# Fitting a minibinder to an archaeal CopG-family protein

How do you cover a long helical surface where leucines, isoleucines and phenylalanines lie among lysines and glutamates? A binder has to bury the greasy side chains without stranding the charges away from water. That was the problem posed by this target, an archaeal ribbon-helix-helix protein of the CopG family.

Target sequence: MIEKRDQLIGIRFTKKEGDIIKSLAKNRDITITDFIREAVFSHINNLKENVGNINIDFFMKNFKLINDSVDSVNESIKVMKKEFNLYDFSKLKVDLLRMENRSRDLESF

Starting minibinder, 67 residues: SPLDLAALRRDPEIRRAIRSVHSPVRNFLGRLNRPGPFRISPEEVDELAAEVHESVVALKEALERKA

A model of the two together, with the target as the first chain:
Amino acid sequence: MIEKRDQLIGIRFTKKEGDIIKSLAKNRDITITDFIREAVFSHINNLKENVGNINIDFFMKNFKLINDSVDSVNESIKVMKKEFNLYDFSKLKVDLLRMENRSRDLESF
Amino acid sequence: SPLDLAALRRDPEIRRAIRSVHSPVRNFLGRLNRPGPFRISPEEVDELAAEVHESVVALKEALERKA
């Protein structure tokens, strides 16, 4: 009934690739493992599937997340301007990565 | 419903607007990730953020026109 995940497939990434993967997984609030699984099986489904149907919930969800991310970016900019010499751009980068991911998800449908 | 998802998917205006968000977001992120000795300035941040904001507004307006 429930299939075991008993197969191990190793893969190595560069530091830059690993940092991107970590940020994207965090942006979606999932584990790195789940992020990679989703990406692999999405690609497998695309290879099997000629055209997917766009779900209105998926489209509107991603657009709403893009809008929410704009608000978060604006707040990060306010913080940045207060302490511009010491500002760590990590949060701003995460917010922008979220926007990139959501826009890419919208484009692929 | 006012939104026909299948029609939106094929609409060239909506597809262009979605891609138009992608470009300024990538530009901003690319500037923040650029290796080198100097930081982005507050003025550059404002410029890049404005481009992102404008692209999202354009997408919103395009969606509203299809409603």

All structures and outcomes here were computed from models of the interface rather than measured. Each mutant was built on and compared with the best design so far, called the reference, and its mutations were carried forward only if it did better.

## 1. L32N/V56I

Binder Leu32, in helix 2, lay against target Phe89, Leu92 and Lys93, while Val56, in helix 3, met target Ile66 and Val70. The L32N/V56I change was predicted to hurt binding. The mutant could not be placed reliably, so its contacts were unknown. A polar amide may have suited the leucine's greasy site poorly, but the two effects could not be separated.

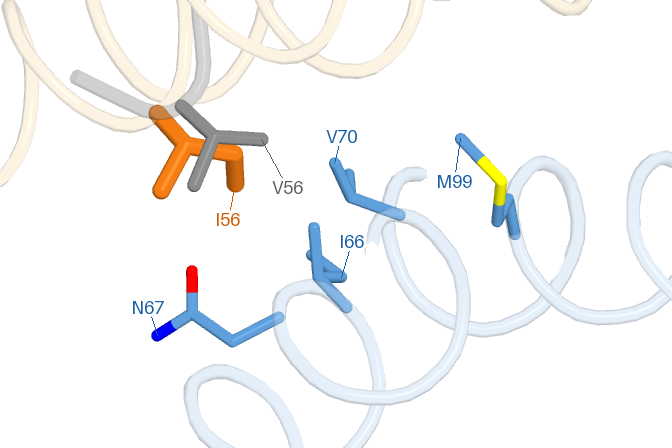
V56I near target Ile66, Asn67, Val70 and Met99, with the old side chain gray, the new one orange and target residues blue. Throughout, dashed lines are the polar contacts of just the one model drawn; the text counts only contacts that most of the models share.

## 2. R39G/P42I

Binder Arg39, in a loop, only grazed target Tyr87, and Pro42, in helix 3, had no lasting contact. Should both be replaced, the models said, recognition would improve, so this became the reference. Gly39 stayed clear of the target, while Ile42 settled against target Lys81 and Leu86. The added nonpolar contact plausibly helped, though a more flexible loop may also have mattered.

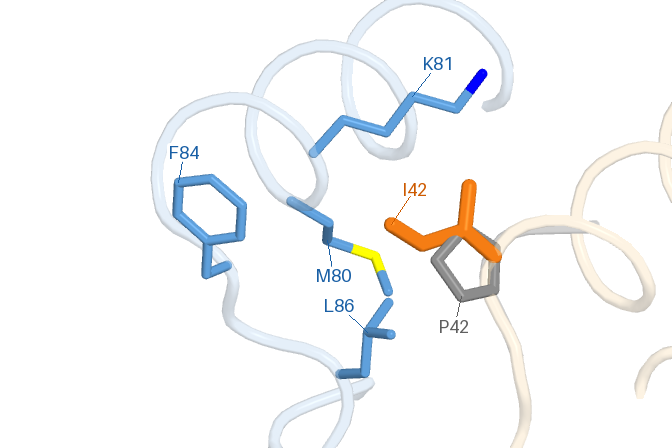
P42I beside target Met80, Lys81, Phe84 and Leu86.

## 3. L29F/D46V

Binder Leu29, in helix 2, rested on target Lys93, Leu96 and Leu97, and Asp46, in helix 3, formed a salt bridge with target Lys81. With L29F/D46V present, the binder's hold was predicted to loosen. Phe29 kept the same partners, but Val46 only brushed target Ile77 and Lys81, and binder Ile42 shifted onto target Met80 and Phe84. The lost charge pair was one likely cost.

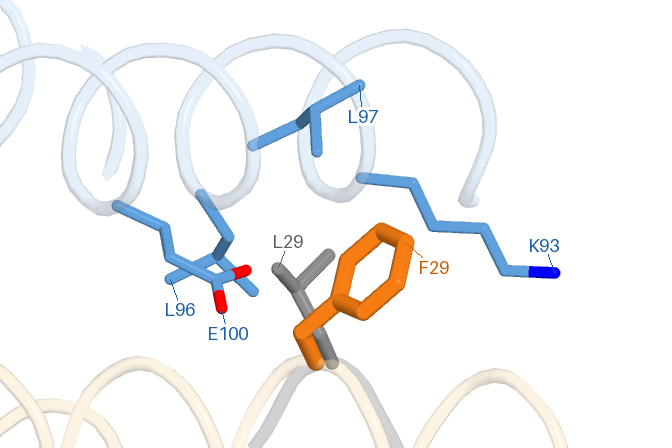
L29F among target Lys93, Leu96, Leu97 and Glu100.

## 4. V21H/N33Y

In binder helix 2, Val21 touched target Ser103 and Asn33 hydrogen-bonded to target Lys93. The V21H/N33Y change hurt predicted binding. No trustworthy arrangement of the complex emerged, so crowding by the two larger rings was only a guess.

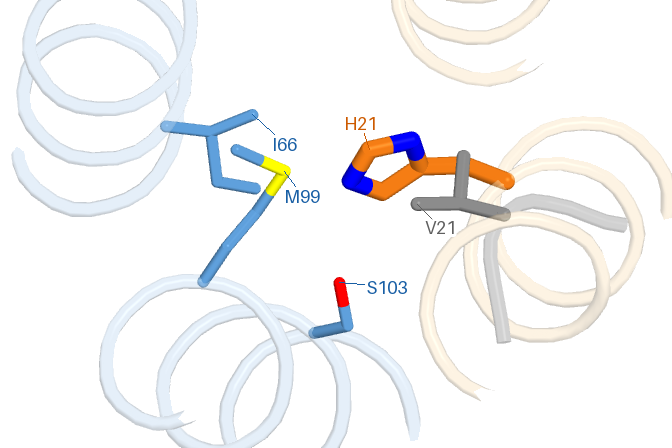
V21H near target Ile66, Met99 and Ser103.

## 5. F28S/L63W

Binder Phe28, in helix 2, covered target Leu92 and Leu96, and Leu63, in helix 3, met target Phe59 and Phe63. Should F28S/L63W be made, recognition was expected to deteriorate sharply. The binding geometry was uncertain. Serine removed a broad hydrophobic surface and tryptophan demanded extra room, either of which could have spoiled the fit.

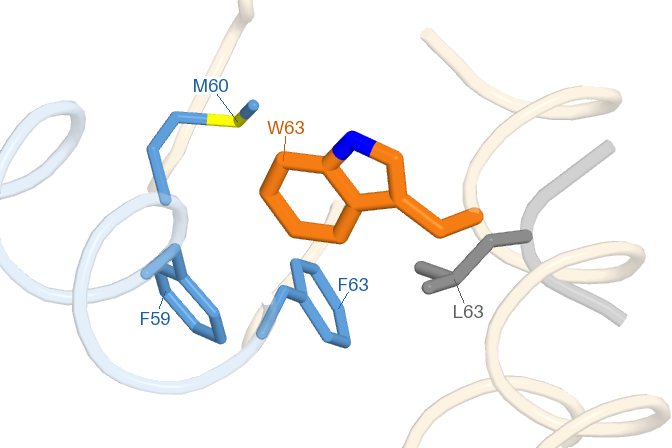
L63W beside target Phe59, Met60 and Phe63.

## 6. H22R/V25I

In binder helix 2, His22 hydrogen-bonded to target Ser103 and Glu107 and leaned on Arg104. Binder Val25 met target Leu96, Met99 and Glu100. Provided H22R/V25I was present, the modelled hold tightened, and both mutations were kept. Arg22 formed salt bridges with target Glu100 and Glu107, while Ile25 lay on target Met99 and Glu100. A long cation probably suited the flanking acids, although its effect was not isolated.

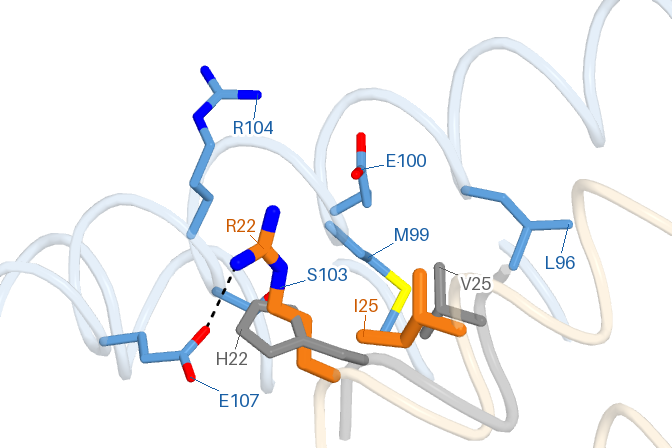
H22R/V25I facing target Leu96, Met99, Glu100, Ser103, Arg104 and Glu107.

## 7. D4T/S23A

Neither Asp4, in the binder's opening loop, nor Ser23, in helix 2, consistently touched the target. The D4T/S23A change was predicted to help binding and joined the reference. Thr4 merely skimmed target Asn53, and Ala23 found no partner. The benefit may have been indirect, since binder Leu3 and Leu8 gained contact with target Ile56 while binder Leu5 moved from there to target Phe59.

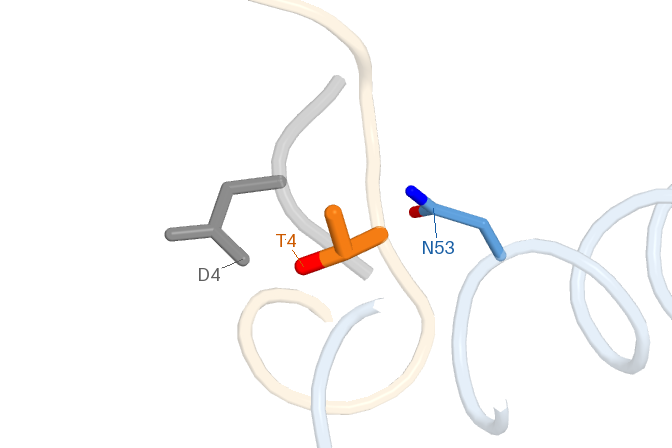
D4T near target Asn53.

## 8. L3E/F28Y

Binder Leu3, in the opening loop, sat on target Ile56, and Phe28, in helix 2, on target Leu96. Were L3E/F28Y made, recognition was predicted to deteriorate greatly. Tyr28 still reached its partner, but Glu3 left the interface, and binder Leu5 and Leu8 lost some of their packing. A charge may have unsettled this hydrophobic cluster, or the tyrosine hydroxyl may have been costly to bury.

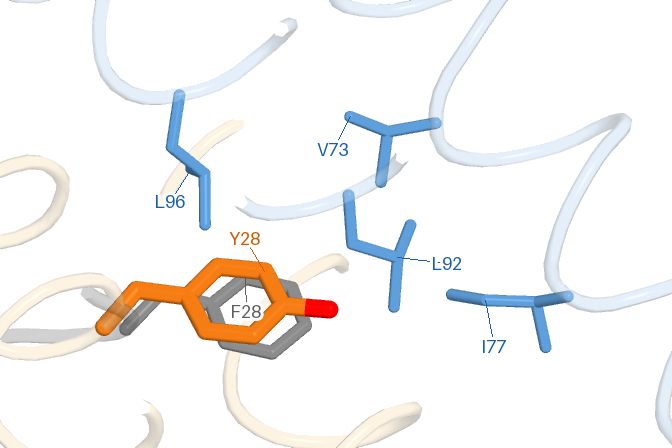
F28Y among target Val73, Ile77, Leu92 and Leu96.

## 9. L8I/K60R

Binder Leu8, in helix 1, touched target Ile56 and Phe59, and Lys60, in helix 3, lay along target Phe63. With L8I/K60R in place, the hold was computed to tighten, giving a new reference. Ile8 retained only target Phe59, Arg60 stayed on target Phe63, and binder Leu5 returned to target Ile56 as binder Leu3 left it. Helix 1 may have seated better, or arginine's flat guanidinium group may have suited the aromatic ring.

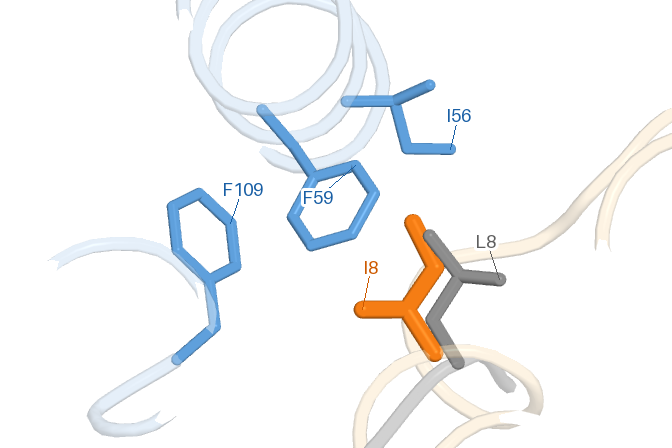
L8I beside target Ile56, Phe59 and Phe109.

## 10. V45I/H53A

In binder helix 3, Val45 contacted target Ile77 and His53 contacted target Val70. The V45I/H53A change was roughly neutral for predicted binding, so the reference stood. Ile45 kept its partner, whereas Ala53 hardly reached its own. Either both mutations mattered little, or a gain offset a loss.

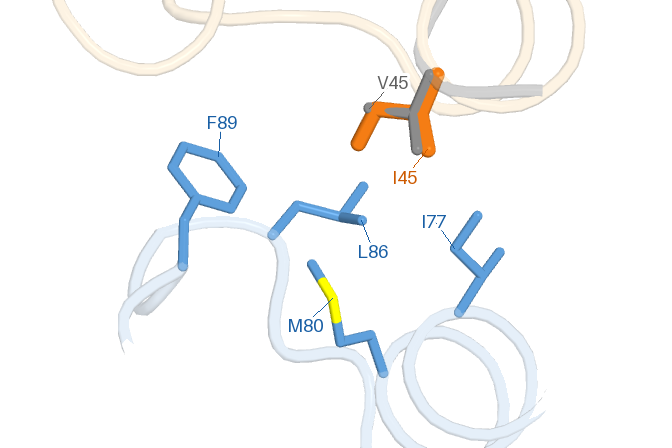
V45I near target Ile77, Met80, Leu86 and Phe89.

## 11. I8L/N33D

Binder Ile8, in helix 1, rested on target Phe59, and Asn33, in helix 2, hydrogen-bonded to target Lys93. Should I8L/N33D be made, recognition was expected to deteriorate. Asp33 made a salt bridge to that lysine and Leu8 regained target Ile56, but binder Leu5 lost Ile56 and binder Ile25 lost target Leu96. The new charge pair may not have repaid its desolvation and the disturbed packing.

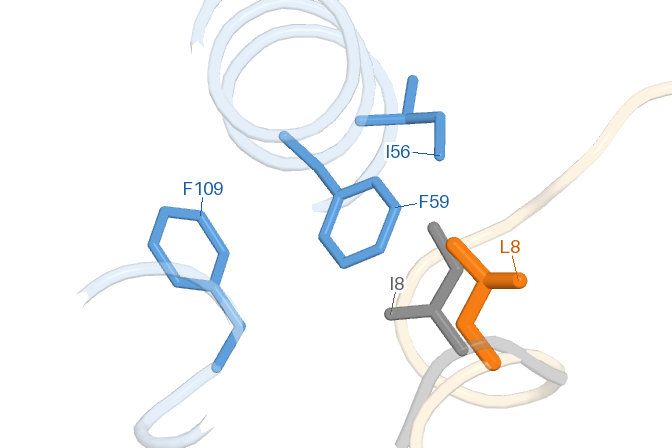
I8L with target Ile56, Phe59 and Phe109.

## 12. I8L/L29I

Binder Ile8 met target Phe59, while Leu29, in helix 2, spanned target Lys93, Leu96 and Leu97. Provided I8L/L29I was present, the predicted hold loosened. Leu8 added target Ile56, Ile29 traded target Lys93 for Glu100, and binder Ile25 again lost target Leu96. Branching close to the backbone may have fitted position 29 less well, though I8L could equally have been responsible.

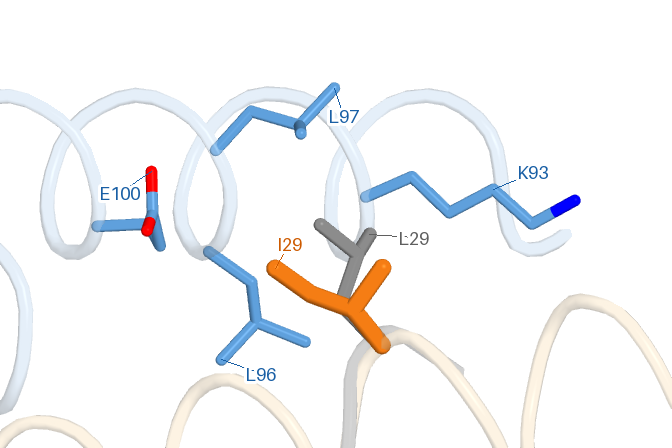
L29I among target Lys93, Leu96, Leu97 and Glu100.

## 13. R22I/D46L

Binder Arg22, in helix 2, paired with target Glu107 and lay against Ser103 and the like-charged Arg104. Binder Asp46, in helix 3, paired with target Lys81. The R22I/D46L change was predicted to hurt binding severely. Ile22 still touched the same residues, while Leu46 only grazed target Ile77 and Lys81. Removing the salt bridges probably outweighed any relief from repulsion between the arginines.

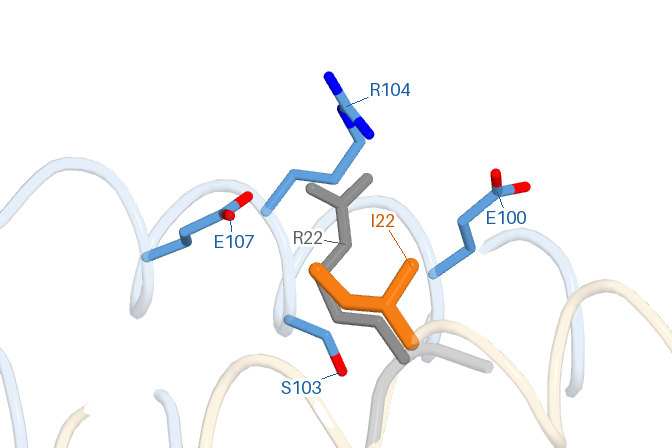
R22I facing target Glu100, Ser103, Arg104 and Glu107.

## 14. I8L/D46E

Binder Ile8 touched target Phe59, and binder Asp46 bridged to target Lys81. Were I8L/D46E made, modelled recognition would deteriorate. Glu46 preserved the salt bridge and added packing against the lysine, while Leu8 took over target Ile56 from binder Leu5. The contacts offered no clear explanation. Every mutant restoring Leu8 had done worse, which cast suspicion on it, but it was never tested alone.

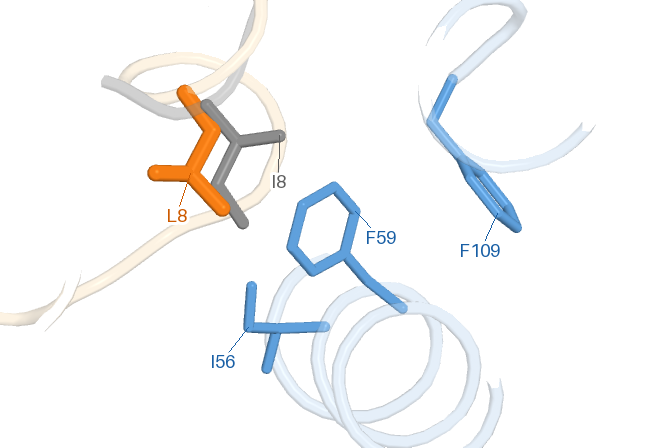
I8L near target Ile56, Phe59 and Phe109.

## 15. L29I/I40F

Binder Leu29 lay on target Lys93, Leu96 and Leu97, and Ile40, in the loop after helix 2, on target Phe89. With L29I/I40F present, the hold was expected to loosen. Ile29 again exchanged target Lys93 for Glu100, Phe40 kept the same partner, and binder Arg9 lost target Phe109. The repeated shift suggested, without proving, that leucine's shape suited position 29 better.

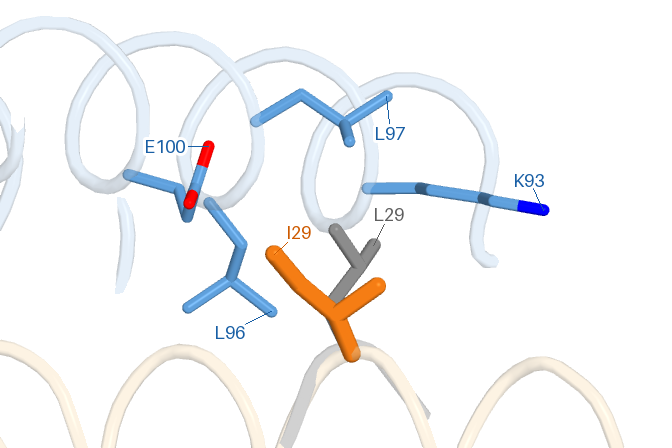
L29I beside target Lys93, Leu96, Leu97 and Glu100.

## 16. L5P/R15V

Binder Leu5, in helix 1, contacted target Asn55 and Ile56, and Arg15, in helix 2, hydrogen-bonded to the backbone of target Glu107. The L5P/R15V change hurt computed binding. Pro5 found target Gly52, Ile56 and Phe109, but Val15 made no persistent contact. The missing hydrogen bond was a plausible cause, as was proline's constraint on the backbone.

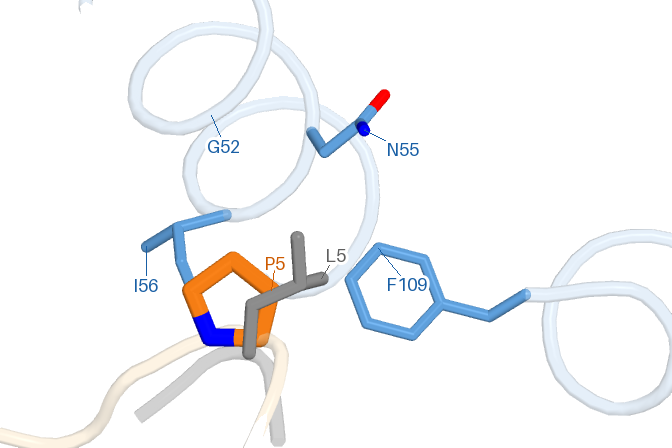
L5P near target Gly52, Asn55, Ile56 and Phe109.

## 17. N33S/V45G

Binder Asn33, in helix 2, hydrogen-bonded to target Lys93, and Val45, in helix 3, covered target Ile77. Should N33S/V45G be made, recognition was predicted to deteriorate steeply. Ser33 lost the bond, Gly45 scarcely reached its partner, and binder Leu29 slipped off target Lys93. Besides giving up these contacts, the mutant may have suffered from glycine destabilizing helix 3.

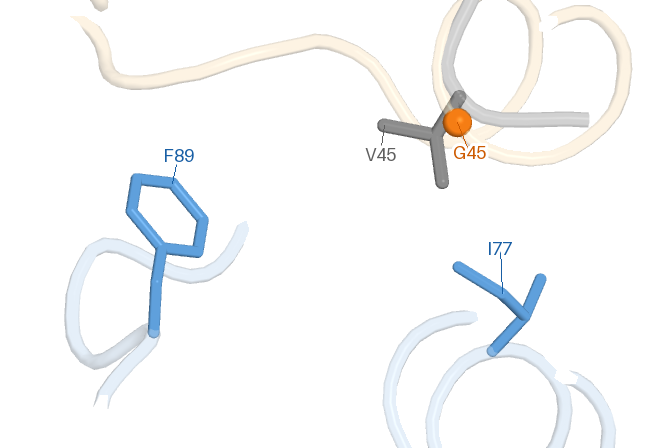
V45G beside target Ile77 and Phe89.

## 18. R22S/V45W

Binder Arg22 bridged to target Glu107 and touched Ser103 and Arg104, while binder Val45 sat on target Ile77. Provided R22S/V45W was present, the modelled hold loosened. Ser22 hydrogen-bonded to target Ser103 and Glu107, and Trp45 reached target Ile77, Met80, Phe89 and Leu92. However, binder Leu32 and Ile40 both lost target Phe89. The indole may have displaced useful packing, on top of the lost salt bridge.

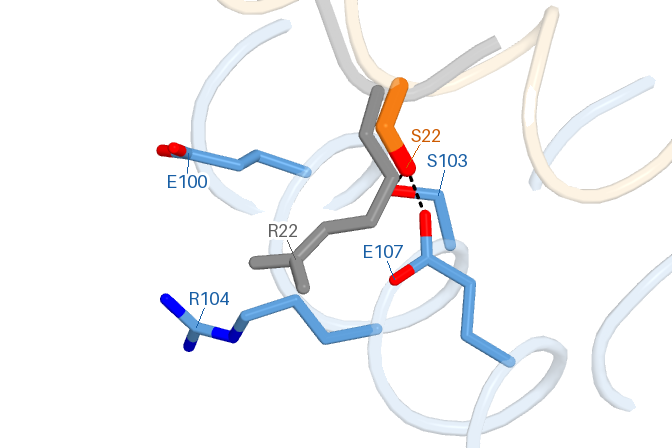
R22S facing target Glu100, Ser103, Arg104 and Glu107.

## 19. R15N/V56N

Binder Arg15, in helix 2, hydrogen-bonded to the backbone of target Glu107, and Val56, in helix 3, nestled among target Phe63, Ile66 and Val70. The R15N/V56N change was predicted to hurt binding. Asn15 had no stable partner, and Asn56 only skimmed the patch. Asparagine was probably too short for the first site and too polar for the second.

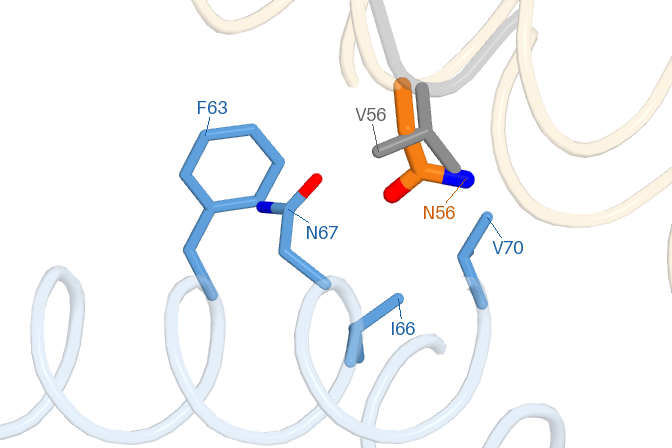
V56N among target Phe63, Ile66, Asn67 and Val70.

## What this target wants from a binder

The best design was mutant 9, which carried D4T/L8I/H22R/S23A/V25I/R39G/P42I/K60R. Its predicted binding was far better than that of the starting design, and its interface was modelled with confidence.

Final sequence: SPLTLAAIRRDPEIRRAIRSVRAPIRNFLGRLNRPGPFGISIEEVDELAAEVHESVVALREALERKA

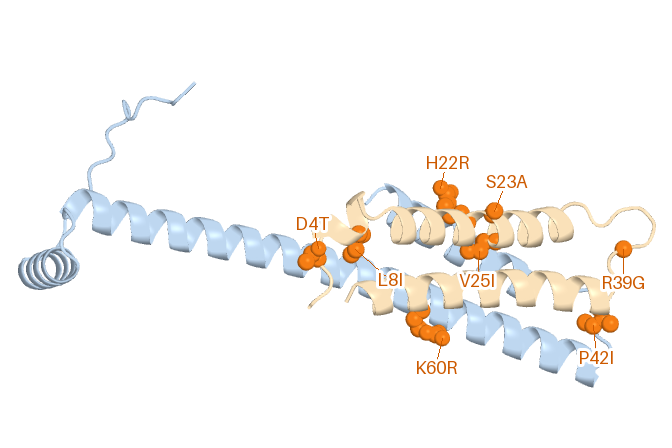
The whole final complex, with the target pale blue, the binder pale orange and side chains that differ from the start as orange spheres.

Because mutations came in pairs, preferences at single positions remained inferences. The predictions favored a long hydrophobic face built mostly from medium-sized side chains. Binder Leu5 and Ile8 covered target Ile56 and Phe59, while binder Ile25, Phe28, Leu29 and Leu32 followed the target from Phe89 to Glu100. Binder Ile40, Ile42 and Val45 met target Phe89, Leu86 and Ile77, and binder Val56, Leu59, Arg60 and Leu63 gathered around target Phe63.

They also favored polar partners for the target's charged residues: binder Arg22 for target Glu107, Arg15 for that residue's backbone, Asp46 for target Lys81 and a neutral Asn33 for target Lys93.

Designs fared worse in the models when they traded salt bridges for hydrophobes, put polar residues or glycine at greasy positions, or introduced bulky rings at positions 29, 40, 45 or 63. Extra contacts alone were no guarantee of improvement, so the predictions favored adding nonpolar surface where none was engaged, as at position 42, while keeping the charge pairs intact.